# Mutating a nanobody against a response regulator

The target is a response regulator transcription factor from the Terrabacteria group.

Target sequence: MSIPQPSLDRAPRPVSPAPLRVIVADAYAATRDVIEQVLAGERRFSVVGTAATLEETLHLLEESEPDILLVDPWLSGPAGLPACLAAKQFRPHLLLVALLPDEREDYRRAAQAVGADAALQKRQIARRLVSTLQDVLRTRRQ

Starting nanobody, numbered sequentially along its chain: DVQLVESGGGLVQPGGSLRLSCAASESILSFISLAWYRQGPGEQRELVAVIYINGFTNYADSVKGRFTISRDNAKNMVYLLMSNLRPEDTAVYYCNRPAHTPWGQGTQVTVSS

Structure prediction before any mutation:
Amino acid sequence: MSIPQPSLDRAPRPVSPAPLRVIVADAYAATRDVIEQVLAGERRFSVVGTAATLEETLHLLEESEPDILLVDPWLSGPAGLPACLAAKQFRPHLLLVALLPDEREDYRRAAQAVGADAALQKRQIARRLVSTLQDVLRTRRQ
Amino acid sequence: DVQLVESGGGLVQPGGSLRLSCAASESILSFISLAWYRQGPGEQRELVAVIYINGFTNYADSVKGRFTISRDNAKNMVYLLMSNLRPEDTAVYYCNRPAHTPWGQGTQVTVSS
Repeated sequence: MSIPQPSLDRAPRPVSPAPLRVIVADAYAATRDVIEQVLAGERRFSVVGTAATLEETLHLLEESEPDILLVDPWLSGPAGLPACLAAKQFRPHLLLVALLPDEREDYRRAAQAVGADAALQKRQIARRLVSTLQDVLRTRRQ
Repeated sequence: DVQLVESGGGLVQPGGSLRLSCAASESILSFISLAWYRQGPGEQRELVAVIYINGFTNYADSVKGRFTISRDNAKNMVYLLMSNLRPEDTAVYYCNRPAHTPWGQGTQVTVSS
């Protein structure tokens, strides 16, 4: 039997793990752009959606199957924190990284209260986003 | 296709109460949240209240303390109990999933003075 040729596609590509699907939720385009630029250099991650509002974030969580949510927990004011907790209940395996505007104690505690798997200051995204994601993924696999 | 149908609107005096209903064509456990919106004459549509799958709620400042959103998962219903109604609450009220289209027909609430 000869090797089958079932389609017009070129030679089969090697199978590799699909990239982890990332949603970025932040009111500021500059923050979303930096995250997209940083993750564009990483084959393990694919930004599948961005959102500027809480409503857009919830839409993306319902309409896509993200693995990771990068979110400012105050995206639409105080309502953002309860929405983050609802997102974790809706998708229990979702990895949630809180994007913090600064290193205030109340921000850090609020991120922990909503079950964030990690927190990252926005000014450190370029330097620490990839390592933060790697650490979260390493911990979850254990 | 999810359908959300609003009902329960009507004419009411200032200070009165009214309960709006939103009937879903499938389980409301399939949505992270459901919300009530309203659009008054010549105004843009605005968020009034939201209820999340975990039971948490949030309200527009203009209705806090007067309106209560609730859900009945067994009946696939979301409700808006409106109390102490004011003429400025006059609007068409819509139920929807945040950032989704299309919108339903809505239900008219008229608070006459």

Every structure and binding outcome here comes from computation, with none measured in an experiment.

## N54→F, R97→V, P98→S and H100→Y

Do these four mutations hurt or help predicted binding?

They hurt badly, leaving no reliable pose. In the starting design, which is the first baseline, the binder's R97 forms salt bridges with the target's E62 and E63, and its H100 hydrogen-bonds to H59 and E63. Its N54 and P98 rest on target A86 and E55. Valine cannot pair with an acid, a plausible cost, though no single mutation can be blamed.

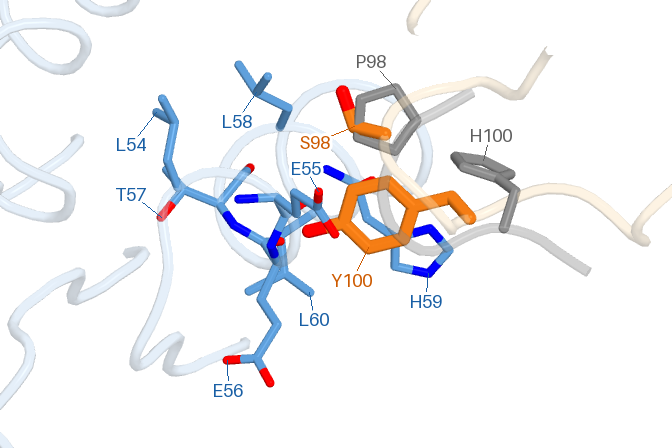
H100→Y and P98→S overlaid on the baseline pose near target E55, L58 and H59, with old side chains gray, new ones orange and target residues blue. Each close-up shows one of several predicted models, with close polar atoms joined by dashes; the text follows the consensus of the predictions, so the two can differ.

## L34→M, F56→I, A99→G and H100→R

What's the predicted binding verdict on this set?

Unfavorable: much weaker binding, with no dependable placement. The baseline's L34 has no steady target contact, but its F56 lies against target P82, and its A99 and H100 both engage target H59. Glycine at 99 removes a methyl group and may loosen the CDR3 loop.

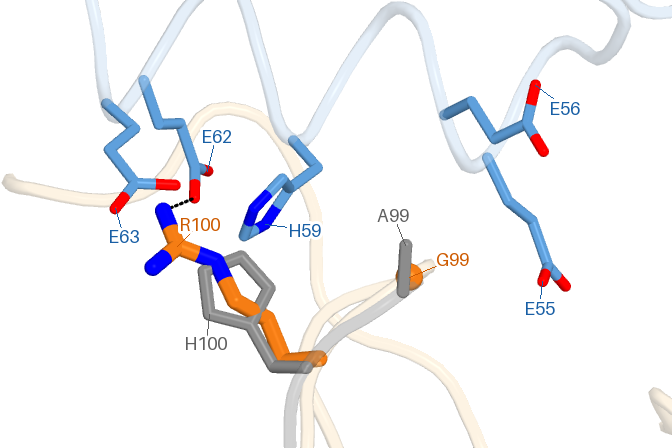
H100→R and A99→G beside target E55, H59, E62 and E63.

## I53→T, F56→V, R97→Y and A99→L

Is the target predicted to be bound less tightly after these mutations?

Yes, far less tightly, and the pose is uncertain. The binder's side chains facing target A86 and P82 shrink, and its R97 loses the charge that pairs with E62 and E63. Leucine at 99 may also crowd target E55 and H59.

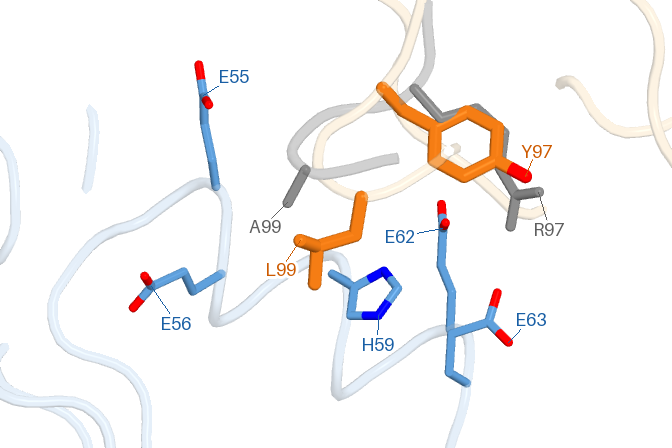
A99→L and R97→Y overlaid on the baseline pose near target E55, H59, E62 and E63.

## N58→S and H100→R

Consider this pair. Does it raise, lower or preserve predicted binding?

It roughly preserves it, so the baseline stays. The binder's R100 keeps a hydrogen bond to target H59 and adds salt bridges with E62 and E63, while S58 only grazes target A79, where asparagine sat snugly. A gain and a loss may be cancelling.

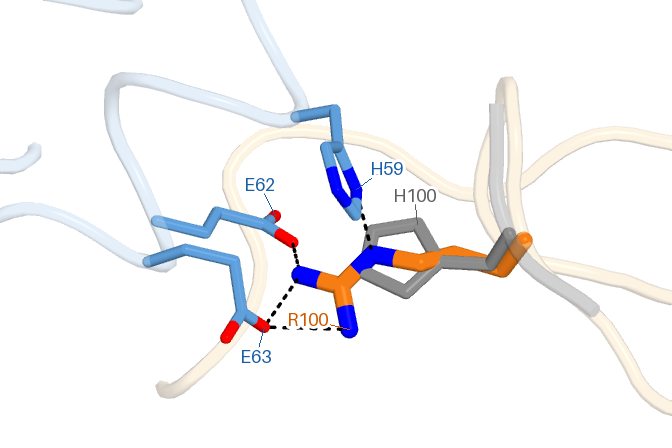
H100→R beside target H59, E62 and E63.

## Y52→R

Does this mutation help or hurt modelled binding?

It hurts severely, and no credible pose remains. The binder's Y52 lies in CDR2 against target A83 and A86. These small nonpolar residues probably suit a flat ring, and offer no partner for arginine's charge.

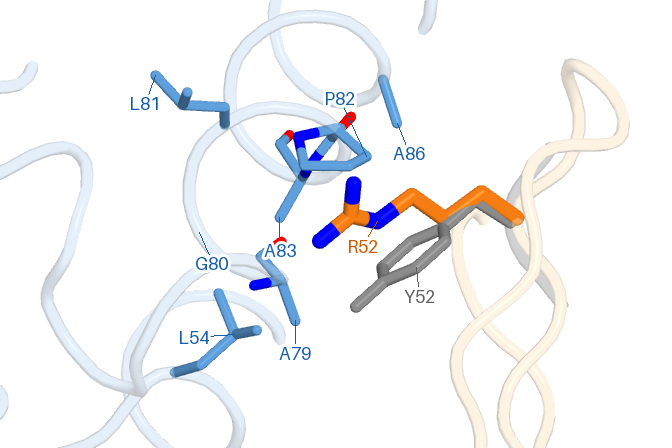
Y52→R overlaid on the baseline pose near target P82, A83 and A86.

## I32→L and H100→R

What's the computed verdict on these two?

Favorable: stronger predicted binding, and both mutations enter the baseline. In CDR1, the binder's L32 keeps isoleucine's contacts with target L58, L61, E62, A86 and F90, including a backbone hydrogen bond to E62. R100 trades histidine's hydrogen bonds for salt bridges with target E62 and E63. Leucine may fit the largely nonpolar patch better while arginine complements the acids, but neither is tested alone.

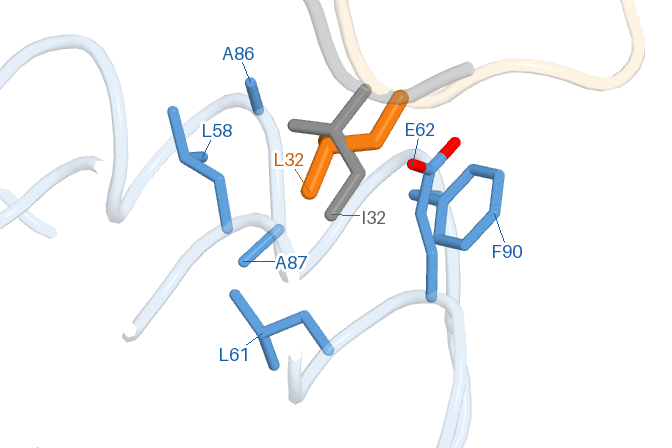
I32→L among target L58, L61, E62, A86 and F90.

## L32→M and N58→Y

Is the target expected to be held less tightly after this pair?

Yes, much less, with no trustworthy pose. The baseline's L32 fills the patch around target L58 and F90, and its N58 hydrogen-bonds to the backbone of target A79. Flexible methionine may fill the first site poorly, or tyrosine may be too large for the second.

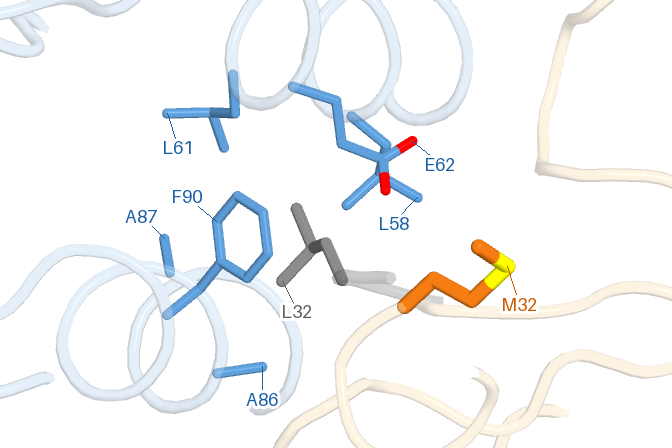
L32→M overlaid on the baseline pose near target L58, L61, A86 and F90.

## S30→L, L32→M, Y52→T and I53→H

Taken together, do these raise, lower or preserve predicted binding?

They lower it sharply, and the binder finds no convincing position. Its S30 only brushes the target, but L32 and I53 meet target F90, and Y52 spans target L58, P82, A83 and A86. Threonine is probably too short to cover that surface.

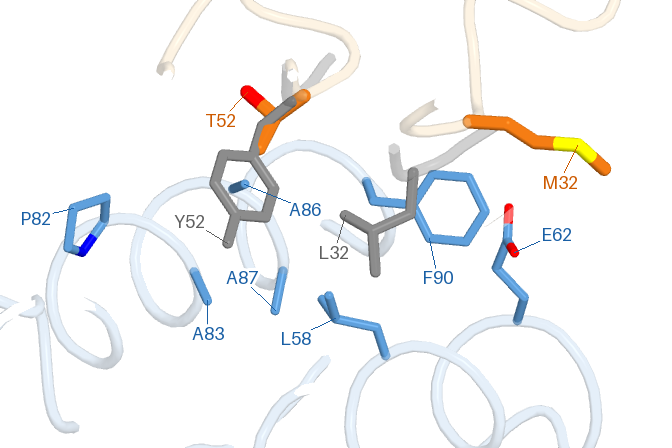
L32→M and Y52→T overlaid on the baseline pose near target L58, P82, A86 and F90.

## S30→R, L32→I, N58→D and P98→I

Does this combination hurt or help computed binding?

It hurts greatly. None of the four new residues holds a steady contact, so the binder loses L32's patch, N58's bond to target A79 and P98's packing against target E55 and L58. Its unchanged Y37 and F56 also let go of target E55 and L85, which suggests a disturbance of the whole interface.

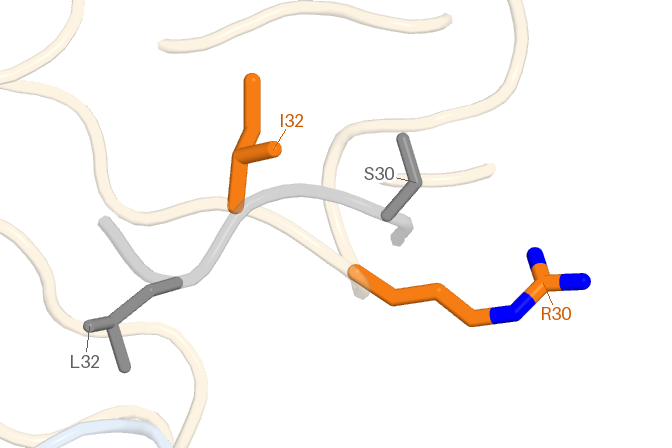
L32→I and S30→R with the old binder overlaid on the new pose, and no target residue near enough to draw.

## L32→I and N54→W

How does the binding prediction come out for this pair?

Unfavorable: far weaker, without a settled pose. The binder's L32 and N54 both touch target A86. Isoleucine made the same contacts as leucine in the starting design, so bulky tryptophan is the likelier culprit, though this is unproven.

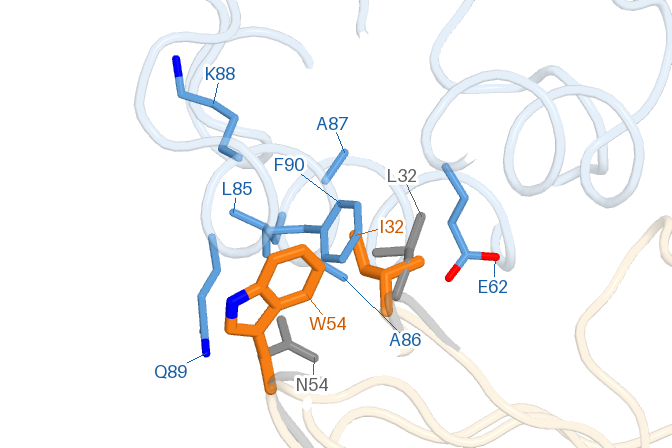
L32→I and N54→W overlaid on the baseline pose near target A86, Q89 and F90.

## L29→S

Will the modelled grip on the target be looser after this mutation?

No, it is tighter, and S29 joins the baseline. Neither leucine nor serine at this CDR1 position makes steady contact with the target, so the contacts don't explain the gain. An effect on the loop's shape is possible.

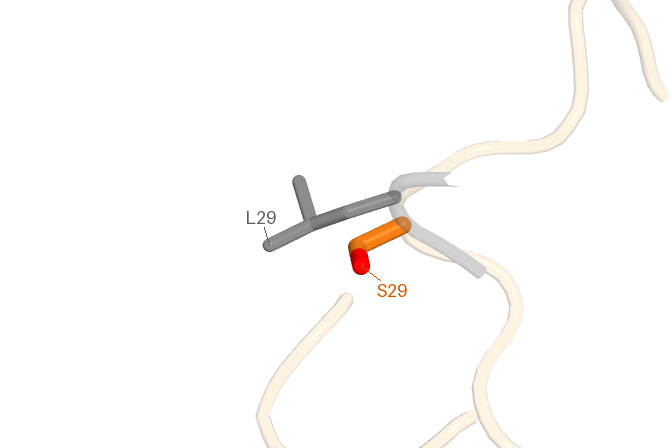
L29→S, with no target residue near enough to draw.

## Y52→A, I53→T, N58→V and R100→N

Consider these four. Do they raise, lower or preserve expected binding?

They lower it steeply, leaving the placement unresolved. The binder gives up the ring against target P82, A83 and A86, the isoleucine against F90, the polar side chain by A79 and one of the charges facing E62 and E63. Any of these losses could contribute.

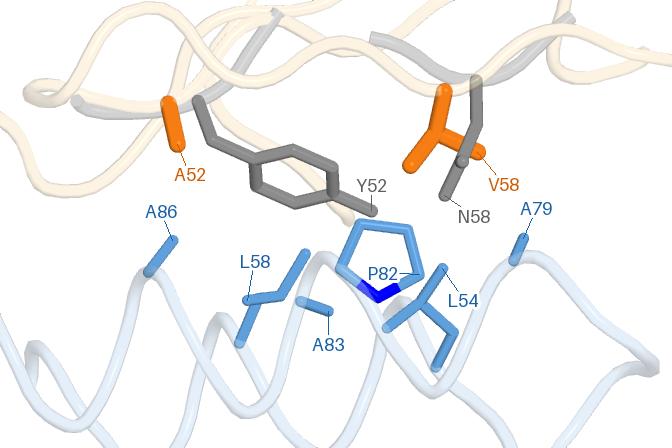
Y52→A and N58→V beside target A79, P82, A83 and A86.

## Y52→E and R97→N

Do these mutations hurt or help predicted binding?

They hurt heavily, and no reliable pose emerges. Glutamate puts a charge where the binder's Y52 covers nonpolar target residues, and asparagine cannot reproduce R97's salt bridge with target E62. Both look like chemical mismatches.

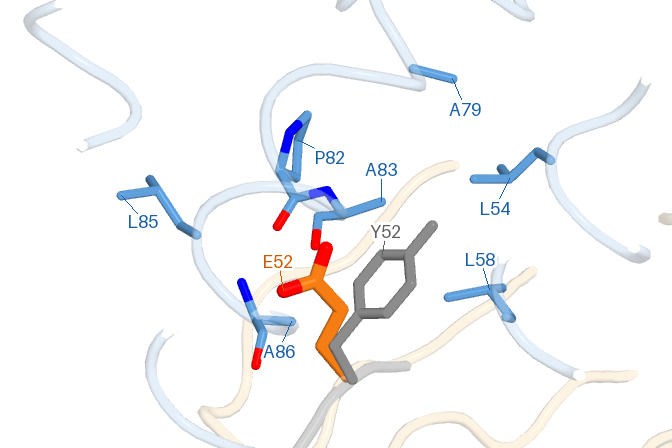
Y52→E overlaid on the baseline pose near target L58, P82, A83 and A86.

## L32→Y and F56→W

What's the modelled verdict on these substitutions?

Unfavorable: much weaker predicted binding, with an uncertain pose. The baseline's L32 nestles among target L58, L61, A86 and F90, and its F56 leans on target P82 and L85. Both replacements are larger and may not fit.

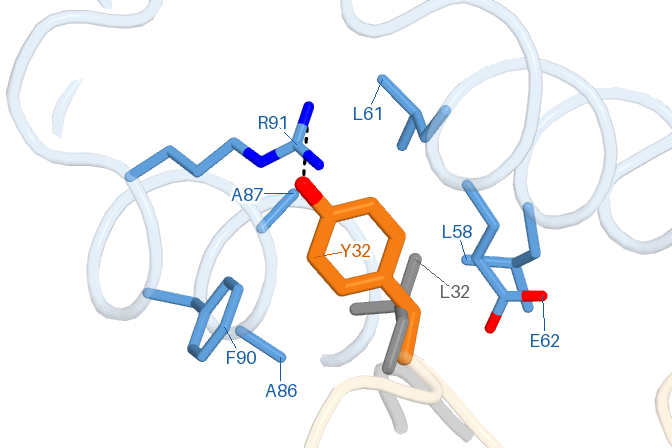
L32→Y among target L58, L61, A86 and F90.

## S29→E, S30→N, F56→G and N58→S

Is the target predicted to be bound less tightly after this set?

No, more tightly, and all four are carried forward. The binder's E29 makes no steady contact, N30 skims target F90 as serine did, and S58 keeps the hydrogen bond to target A79's backbone. G56 gives up the packing against target P82 and L85, so that ring is dispensable here. The contacts don't account for the improvement, and no one mutation can take the credit.

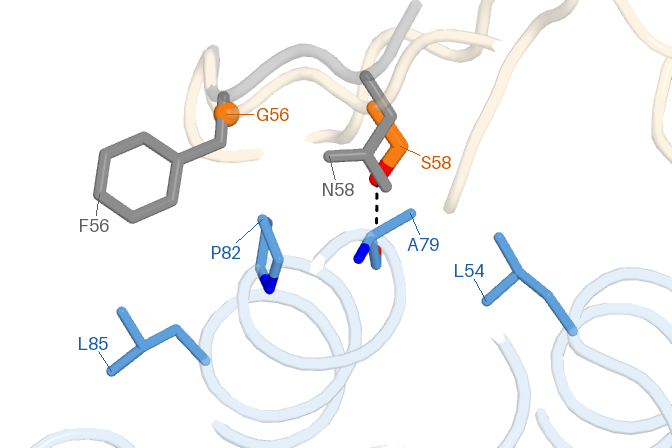
N58→S and F56→G beside target A79, P82 and L85.

## L32→I and S58→P

Does this pair raise, lower or preserve computed binding?

It lowers it greatly. The binder's I32 keeps leucine's contacts and adds target A87, and its I53 reaches target A86. However, P58 loses the hydrogen bond to target A79 and hardly meets that residue. The binder's Y37 and L47 also lose packing against target E55, as does its A99 against H59. Proline cannot donate a hydrogen bond and may distort the backbone, though isoleucine could share the blame.

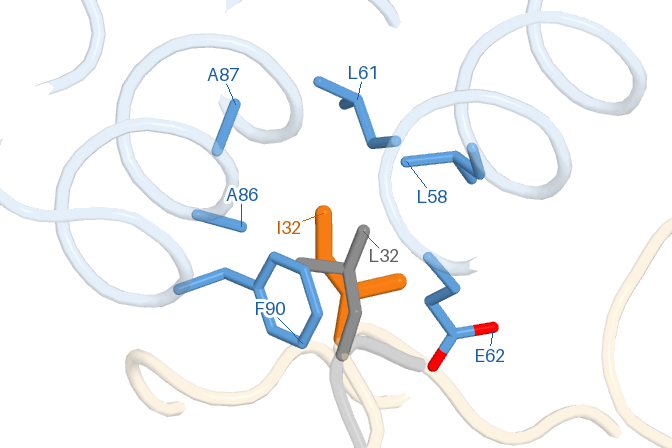
L32→I among target L58, L61, A86, A87 and F90.

## N30→S and I53→S

Do these two hurt or help predicted binding?

Neither, and the baseline is kept. The binder's S30 lightly touches target E62 and F90, while S53 retains only a trace of isoleucine's contact with F90. A new hydrogen bond from binder N54 to target Q89 may compensate.

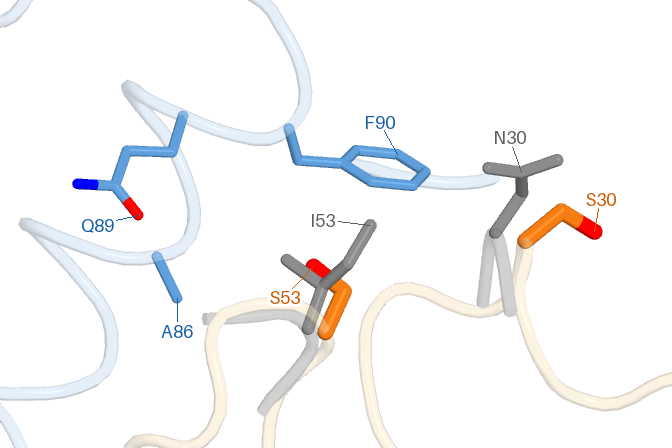
I53→S and N30→S beside target A86, Q89 and F90.

## The final design

The best design overall carries L29→E, S30→N, I32→L, F56→G, N58→S and H100→R. It is predicted to bind far better than the start, with a confidently modelled interface.

Final sequence: DVQLVESGGGLVQPGGSLRLSCAASESIENFLSLAWYRQGPGEQRELVAVIYINGGTSYADSVKGRFTISRDNAKNMVYLLMSNLRPEDTAVYYCNRPARTPWGQGTQVTVSS

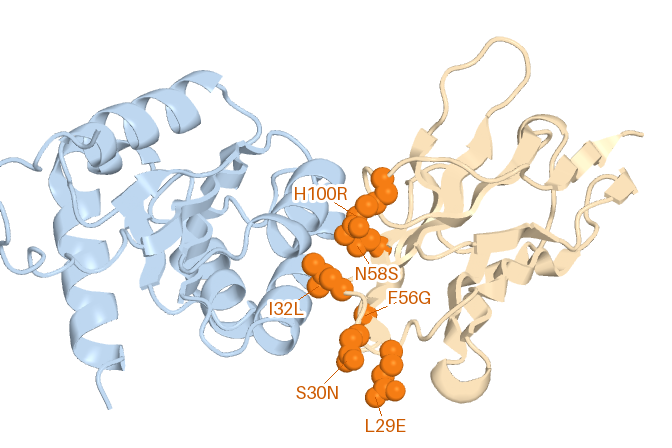
The final complex, with the target pale blue, the binder pale orange and side chains that differ from the start as orange spheres.

## What does this target want from a binder?

The predictions favor nonpolar cover for the target's helical face. Binder L32 sits among target L58, L61, A86 and F90, and binder Y52 lies across L58, P82, A83 and A86. Beside these, they favor arginines at binder 97 and 100 facing target E62 and E63, and serine or asparagine at 58 to hydrogen-bond with target A79's backbone. The binder's framework Y37 and L47, with P98 and A99 in CDR3, gather around target E55.

Binder positions 29, 30, 53 and 56 allow some change, with a polar residue favored at 29. The clearest thing to avoid is arginine in place of Y52. Other replacements of Y52, loss of R97, methionine or tyrosine at 32, aromatics at 54, and tyrosine, aspartate, valine or proline at 58 also accompany large predicted losses, but always alongside other mutations.